Exploring a minibinder's interface with a baseplate protein

The target, a baseplate protein or possibly one domain of it: MAVKTRAHRVSRALDFYKKNTIYFSIGRTTPWEDENNPPRTEDTTPLEEMIGMRKADRVLLVTPYDGSDVPEGTEIIEFVENSFWKVVPEQDALKEYARYVYIETTINPSDLPLGSYRQVGVHSGVVRKEGVSAGKFNLLPDEIEDTGMLELIDNREKNLRGESTRLLLNFIIKF

The starting design, a 65-residue minibinder: GSKLKLPKASTEEELIRAFKEKARKKGYKNIRVIKIYKKSGNTYNILFKDFDSGRYYHFTVEVEQ

The predicted pose of the binder on its target:
């Protein structure tokens, strides 16, 4: 039986880490059939009723932090309560077995339309329509040529974005 | 990384106080110690949150006998 090597897993994380086209998306205002039990499936169709996309602000190689020595100045990230991860420089990825990528974005109230949403997606290979400013990191559906590959889907209970809401979205993807 | 030298500390509270003073001198003025990992002897790795950056860091410290 063939097995994936440590180098293979790190290489997949590096491929994702090096992409310049990673965006978060939010969508779906239609209620789930059971609002307390959103569906979870790997066979998810494209994100529904897309409200818009926001380019990732941070894309970082990480590995679990266990309190062992790290180089001076190493950033450590709390992802889930009491779960800590150390940021790994690209050149150390294999040595540190960095098979995880931390991704993060912040959506300010004016960045995308306000209102309810139930889905968060992460996309790679997003292509902006011709004429959209290179500095515009918030994209409405009519500004997107290709939403790319849906890498993660998070079906949530109803969430609300209001005028005073600053939304932090983050995930760690394991390769 | 270089170690921070801390004065003798008999309690965790004394260790945290000494650490915060040294961290302040290195520019970390608004921090909270999250966890203390004992390495060996009188050497520790101290995980802390820096509220000015919103980020976590760790320093290795050596406590004076």
């Amino acid at each position: 039986m063939a097995v994936k090597t440590r180098a293979h897993r790190v290489s997949r994380a590096l491929d994702f880490y090096k992409k310049n086209t990673i965006y978060f998306s939010i969508g779906r205002t239609t209620p789930w059939e059971d609002e307390n039990n959103p569906p979870r499936t790997e066979d998810t169709t494209p994100l529904e009723e897309m409200i818009g996309m926001r380019k990732a602000d941070r894309v970082l190689l990480v590995t679990p932090y266990d309190g062992s020595d790290v180089p001076e100045g190493t950033e450590i990230i709390e992802f889930v309560e009491n779960s800590f991860w150390k940021v790994v420089p690209e050149q150390d990825a294999l040595k540190e077995y960095a098979r995880y990528v931390y991704i993060e974005t912040t959506i300010n109230p004016s960045d995308l339309p306000l209102g309810s949403y139930r889905q968060v997606g992460v996309h790679s290979g997003v292509v902006r329509k011709e004429g959209v400013s290179a500095g515009k990191f918030n994209l409405l559906p009519d500004e997107i040529e290709d939403t790319g590959m849906l890498e993660l889907i998070d079906n949530r209970e109803k969430n609300l974005r209001g005028e005073s809401t600053r939304l932090l979205l983050n995930f760690i993807i394991k390769f | 990384g270089s170690k921070l030298k801390l004065p003798k500390a008999s309690t965790e509270e004394e260790l945290i106080r000494a650490f915060k003073e040294k961290a302040r001198k290195k520019g970390y003025k608004n921090i909270r110690v999250i966890k203390i990992y004992k390495k060996s002897g009188n050497t520790y790795n101290i995980l802390f949150k820096d509220f000015d950056s919103g980020r976590y860091y760790h320093f290795t410290v050596e406590v004076e006998q």

The site consists of a target loop running from Tyr65 to Glu75, plus the strand residues Arg58, Ile76, Glu78 and Phe84. It mixes greasy side chains with acidic ones and exposed backbone. The binder meets it with its second, third and fourth strands, the fourth forming a backbone hydrogen bond to target Ile76.

Every structure and effect on binding here is a computer prediction, not a measurement. All substitutions are in the binder, and each mutant is built on and compared with the working design, the best one so far.

1. What happens when Ser2 to His, Asn45 to Tyr and Leu47 to Val are combined? Result: The mutant ranks far worse, and the starting design stays. Originally, loop residue Ser2 only grazes target Glu72. On the third strand, Asn45 hydrogen-bonds to target Gly67 and Asp69, and Leu47 rests on target Tyr65, Ile76 and Phe84. The mutant cannot be placed reliably on the target, and no single substitution can be blamed.

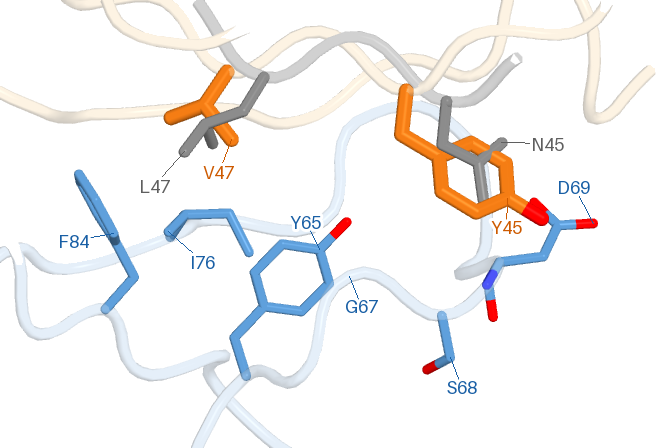
Asn45 to Tyr and Leu47 to Val near target Tyr65, Asp69 and Phe84, with old side chains gray, new ones orange and target residues blue. Dashes in these pictures mark polar contacts in a single prediction; the text counts only contacts that most of the models share.

2. How does His58 to Val fare on the fourth strand? Result: Predicted binding is improved, and Val58 enters the working design. Histidine hydrogen-bonds to target Tyr65 and lies against Asp69 and Val70. Valine gives up that bond and the Asp69 contact, nestling among target Tyr65, Val70 and Ile76. A compact, nonpolar side chain probably suits these greasy neighbors better.

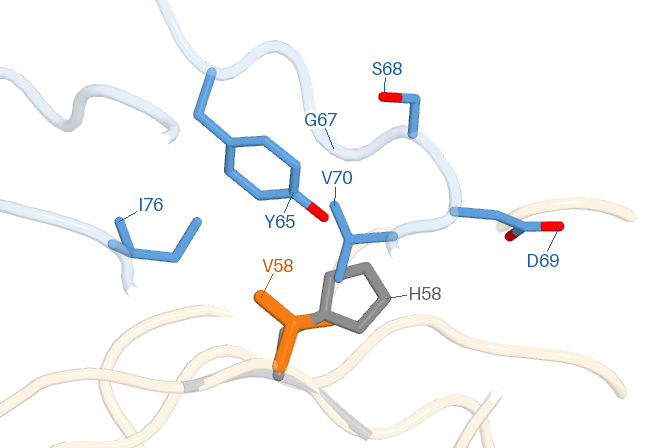
His58 to Val beside target Tyr65, Val70 and Ile76.

3. What about Tyr56 to Leu, on the same strand? Result: Leucine comes out ahead in the prediction and is kept. Tyrosine's contacts with target Glu78, including a hydrogen bond, disappear, while the backbone bond to Ile76 and the packing against Ile76 and Phe84 survive. Leucine may fit this hydrophobic patch more comfortably than a ring does.

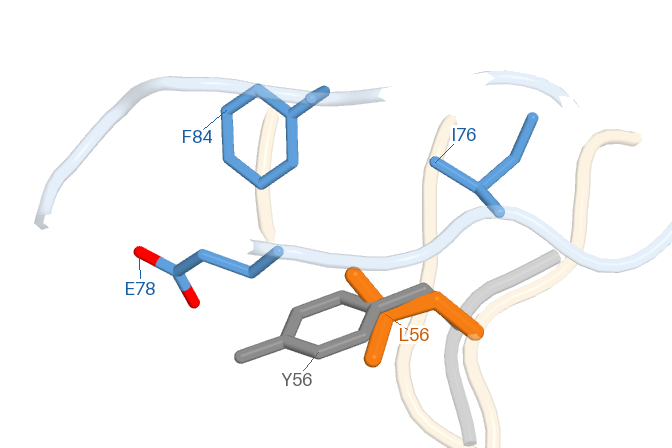
Tyr56 to Leu with target Ile76, Glu78 and Phe84.

4. What does Val58 to Ile do? Result: It is predicted to be severely damaging, so valine stays. Both residues touch target Tyr65, Val70 and Ile76, and the contacts alone do not explain the drop. One possibility is that the space is too tight for an extra carbon.

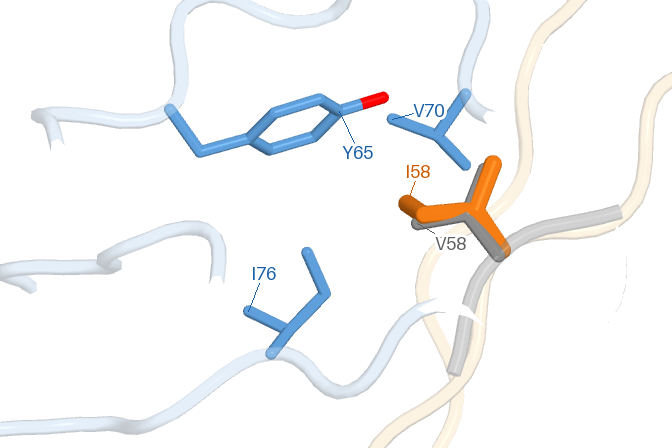
Val58 to Ile among target Tyr65, Val70 and Ile76.

5. How does the second strand respond to Lys39 to Gln? Result: Predicted binding is essentially unchanged, and the working design retains lysine. A salt bridge with target Asp69 gives way to a hydrogen bond with the backbone of target Gly67. The two polar interactions appear to be a roughly even trade.

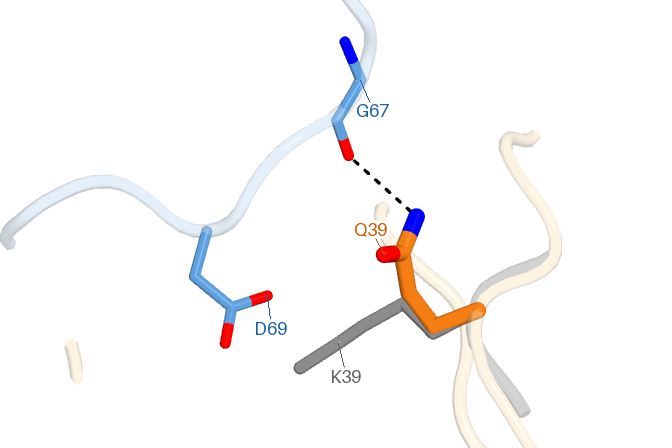
Lys39 to Gln near target Gly67 and Asp69.

6. What follows from Asn45 to Glu on the third strand? Result: The mutant ranks much worse and is dropped. Asparagine hydrogen-bonds to target Asp69 and the backbone of Gly67 and Ser68. Glutamate bonds instead to target Tyr65 and the Val70 backbone, but brings its negative charge close to Asp69. Repulsion plausibly outweighs these bonds and the new ones made by binder Lys39 and Val58.

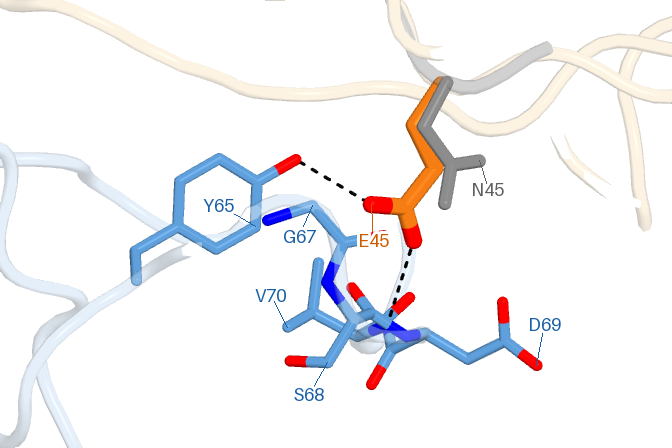
Asn45 to Glu beside the target loop from Tyr65 to Val70.

7. Does Asn42 to Arg, in a binder loop, make a difference? Result: It is predicted to be neutral and is not adopted. Neither side chain makes lasting contact with the target, so the added positive charge apparently finds no partner.

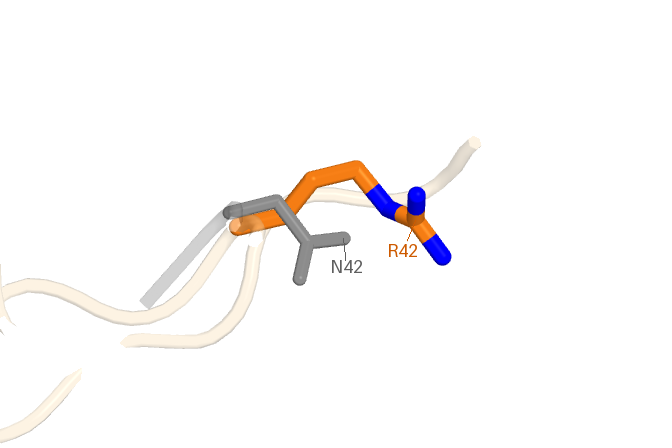
Asn42 to Arg, with no target residue near enough to draw.

8. How does Ile34 to Phe play out on the second strand? Result: Predicted binding is sharply reduced, and isoleucine remains. Either residue leans on target Phe84, and in the mutant binder Lys35 touches it too. The contacts offer no clear cause, although the larger ring may be hard to accommodate.

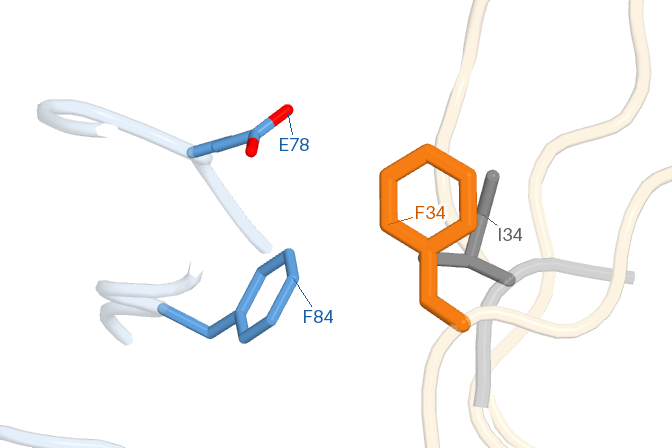
Ile34 to Phe near target Glu78 and Phe84.

9. What is the effect of Val58 to Lys? Result: It is predicted to be strongly deleterious and is discarded. Valine sits among target Tyr65, Val70 and Ile76, whereas the lysine mutant yields no trustworthy bound arrangement. A long, charged side chain is probably a poor match for a small hydrophobic space.

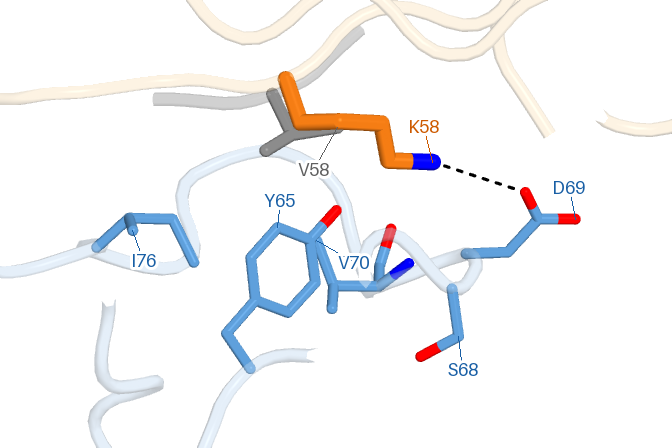
Val58 to Lys with target Tyr65, Asp69, Val70 and Ile76.

10. Where does Thr60 to Phe, on the fourth strand, leave the design? Result: The mutant comes out behind in the prediction, so threonine stays. Both side chains merely brush target Asp69. The ring adds bulk without finding a new partner, though the contacts do not show why this costs anything.

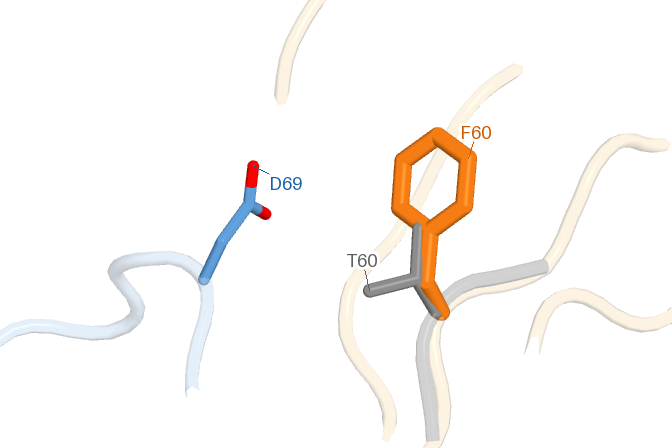
Thr60 to Phe near target Asp69.

11. And Phe59 to His, one position earlier? Result: The mutant ranks about the same and is not carried forward. Phenylalanine only skims target Glu72, while histidine settles against it. That closer contact seems to count for little.

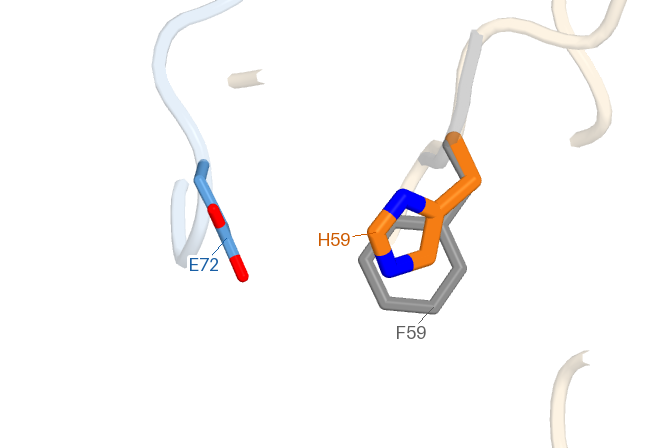
Phe59 to His beside target Glu72.

12. What comes of Leu47 to Ile on the third strand? Result: It is predicted to be advantageous and joins the working design. Leucine by now touches only target Ile76 and Phe84, and isoleucine reaches Tyr65 as well. Its branched shape, well suited to strands, may fit this cluster better. Elsewhere, binder Lys26 meets target Glu72 and binder Val58 gains a backbone bond to target Thr74, while the salt bridges to target Asp69 and Glu75 are lost.

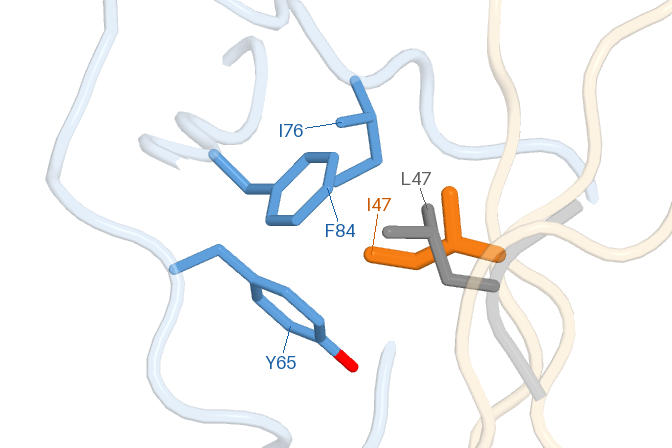
Leu47 to Ile with target Tyr65, Ile76 and Phe84.

13. How do Lys39 to Gln, Asn45 to Ala and Thr60 to Ile behave together? Result: The mutant ranks better, and all three are carried forward. Lys39 has only glancing contact with the target loop, whereas glutamine hydrogen-bonds to target Asp69 and the Gly67 backbone. Ala45 gives up asparagine's bonds to those same residues but still rests on Gly67. Ile60 stays against target Asp69 and replaces threonine's bond to the Val70 backbone with packing on Val70. Gln39 may be taking over the polar role of Asn45, but it was neutral alone in an earlier design, and the credit belongs to the set.

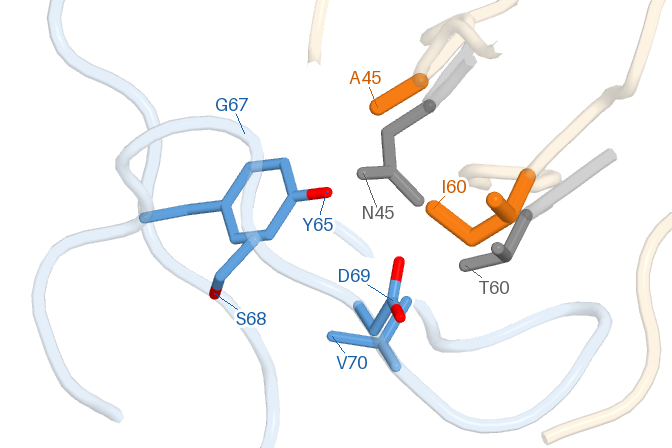
Asn45 to Ala and Thr60 to Ile near target Gly67, Asp69 and Val70.

14. What does Leu56 to Phe bring? Result: Predicted binding is reduced, and leucine keeps its place. The backbone bond and packing with target Ile76 persist, but the ring contacts target Glu78 instead of Phe84. With tyrosine also ranking behind leucine, this position seems to prefer an aliphatic side chain to an aromatic one.

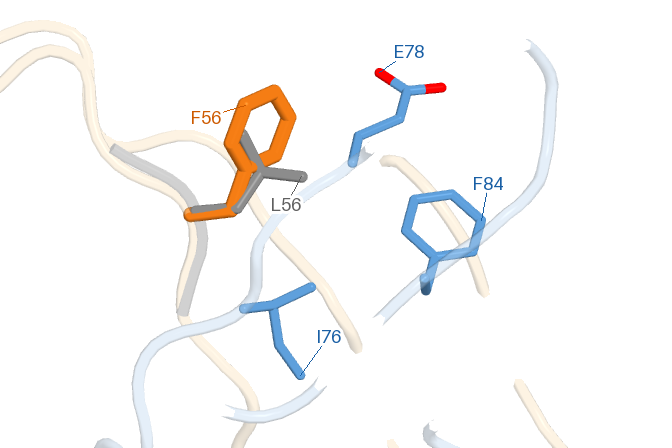
Leu56 to Phe with target Ile76, Glu78 and Phe84.

15. Does Lys35 to Tyr, on the second strand, shift anything? Result: It is predicted to be tolerated, with no real gain, so lysine stays. Both residues lie against target Phe84, and binder Tyr37 picks up a hydrogen bond to the backbone of target Tyr65. Lysine's hydrocarbon stem may already supply what this contact needs.

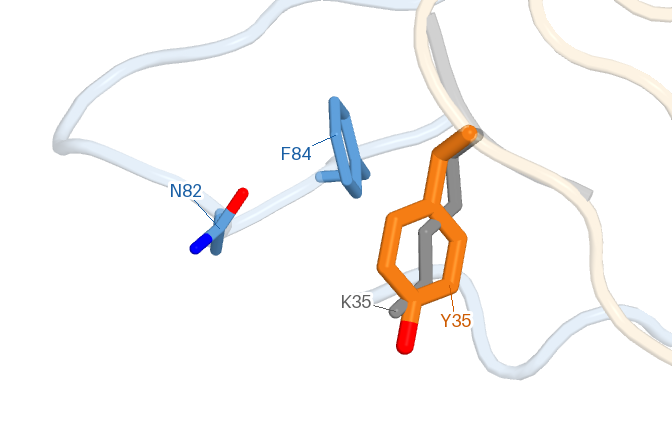
Lys35 to Tyr near target Asn82 and Phe84.

16. What about combining Lys35 to Ile, Arg55 to Phe and Phe59 to Tyr? Result: This mutant falls far behind in the prediction and is set aside. Position 35 still touches target Phe84, and position 59 target Glu72 and Gly73. On the fourth strand, Phe55 keeps arginine's contacts with target Arg58 and Glu75 while removing the like-charge pairing with Arg58. These contacts neither explain the loss nor single out a substitution.

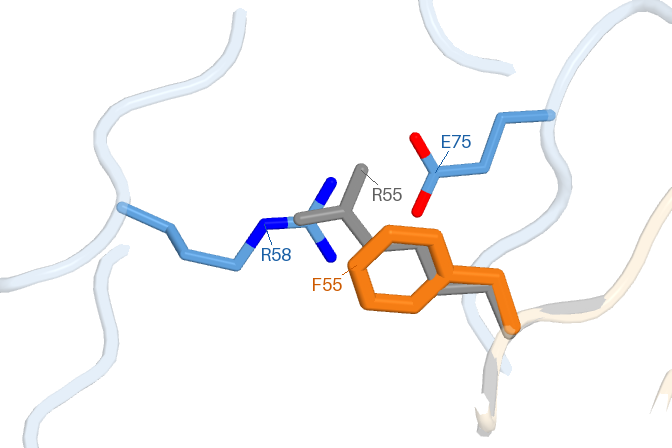
Arg55 to Phe beside target Arg58 and Glu75.

17. How does Phe59 to Leu compare? Result: Predicted binding is about the same, and the working design is left alone. Phenylalanine now lies against target Glu72 and Gly73, while leucine only grazes Glu72. As with histidine, the side chain here appears to matter little.

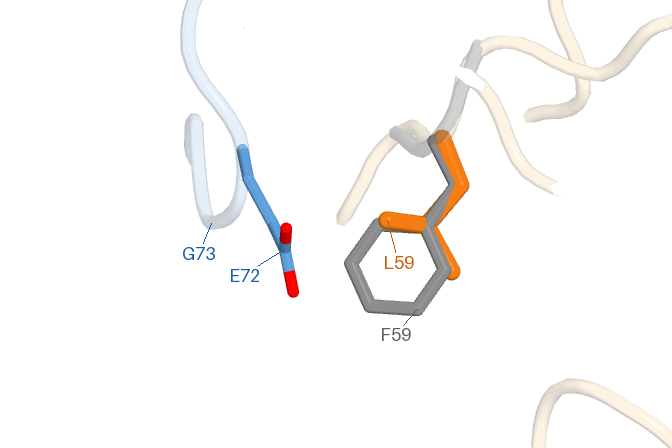
Phe59 to Leu near target Glu72 and Gly73.

18. What happens with Val58 to Ala? Result: It is predicted to be neutral, so valine is retained. Alanine loses the packing against target Tyr65 and Thr74 but keeps the Ile76 contact and the backbone bonds to Gly73 and Thr74. Given the histidine, isoleucine and lysine results, staying small may matter more here than filling the space.

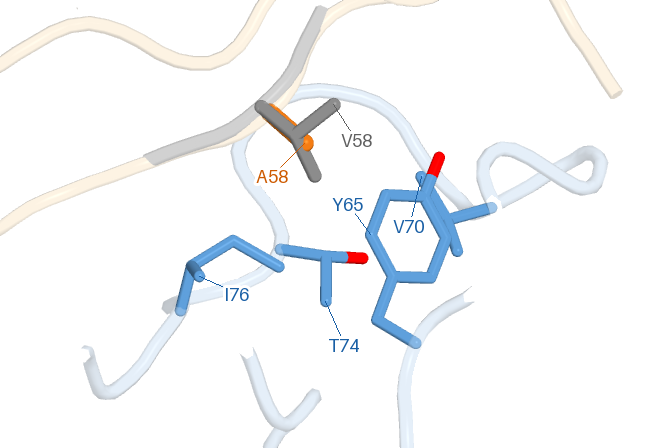
Val58 to Ala with target Tyr65, Thr74 and Ile76.

19. How do Ile34 to Val, Val58 to Ala and Phe59 to Tyr fare as a group? Result: The mutant ranks level with the working design and is not adopted. Val34 still touches target Phe84, and Tyr59 still meets target Glu72 and Gly73. Ala58 again sheds some packing but holds its backbone bonds. Preserving these main contacts may be enough.

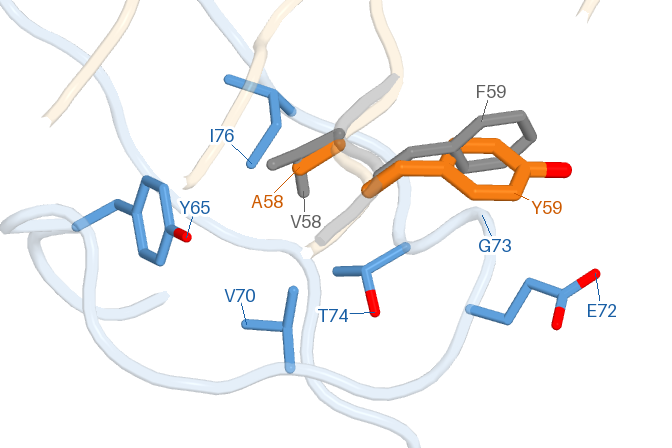
Val58 to Ala and Phe59 to Tyr near target Glu72, Gly73, Thr74 and Ile76.

The best design overall is mutant 13, which differs from the start by Gln39, Ala45, Ile47, Leu56, Val58 and Ile60. It ranks far better than the starting design, and its interface is predicted with confidence.

Its sequence: GSKLKLPKASTEEELIRAFKEKARKKGYKNIRVIKIYKQSGNTYAIIFKDFDSGRLYVFIVEVEQ

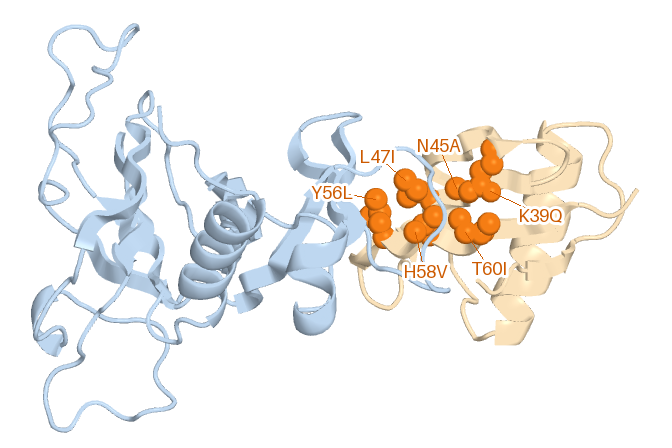
The final complex, with the target pale blue, the binder pale orange and side chains that differ from the start as orange spheres.

So what does this target want? The predictions favor modestly sized aliphatic side chains against its Tyr65, Ile76 and Phe84: isoleucine at binder position 47, leucine at 56, valine or alanine at 58, and isoleucine at 34, where valine is tolerated in combination. Binder residues 56 and 58 also anchor the fourth strand through backbone bonds to target Gly73, Thr74 and Ile76.

Along the target's acidic loop, the predictions favor Gln39, Ala45 and Ile60 as a set, with glutamine supplying the hydrogen bonds. Binder Tyr37 covers target Tyr65 to Gly67, and binder Lys26 forms a salt bridge with target Glu72, though neither was varied. Binder positions 35, 42 and 59 accept the single substitutions tried.

The predictions argue against phenylalanine at binder positions 34 and 60, aromatic rings at 56, anything larger than valine at 58, and a negative charge at 45 beside target Asp69.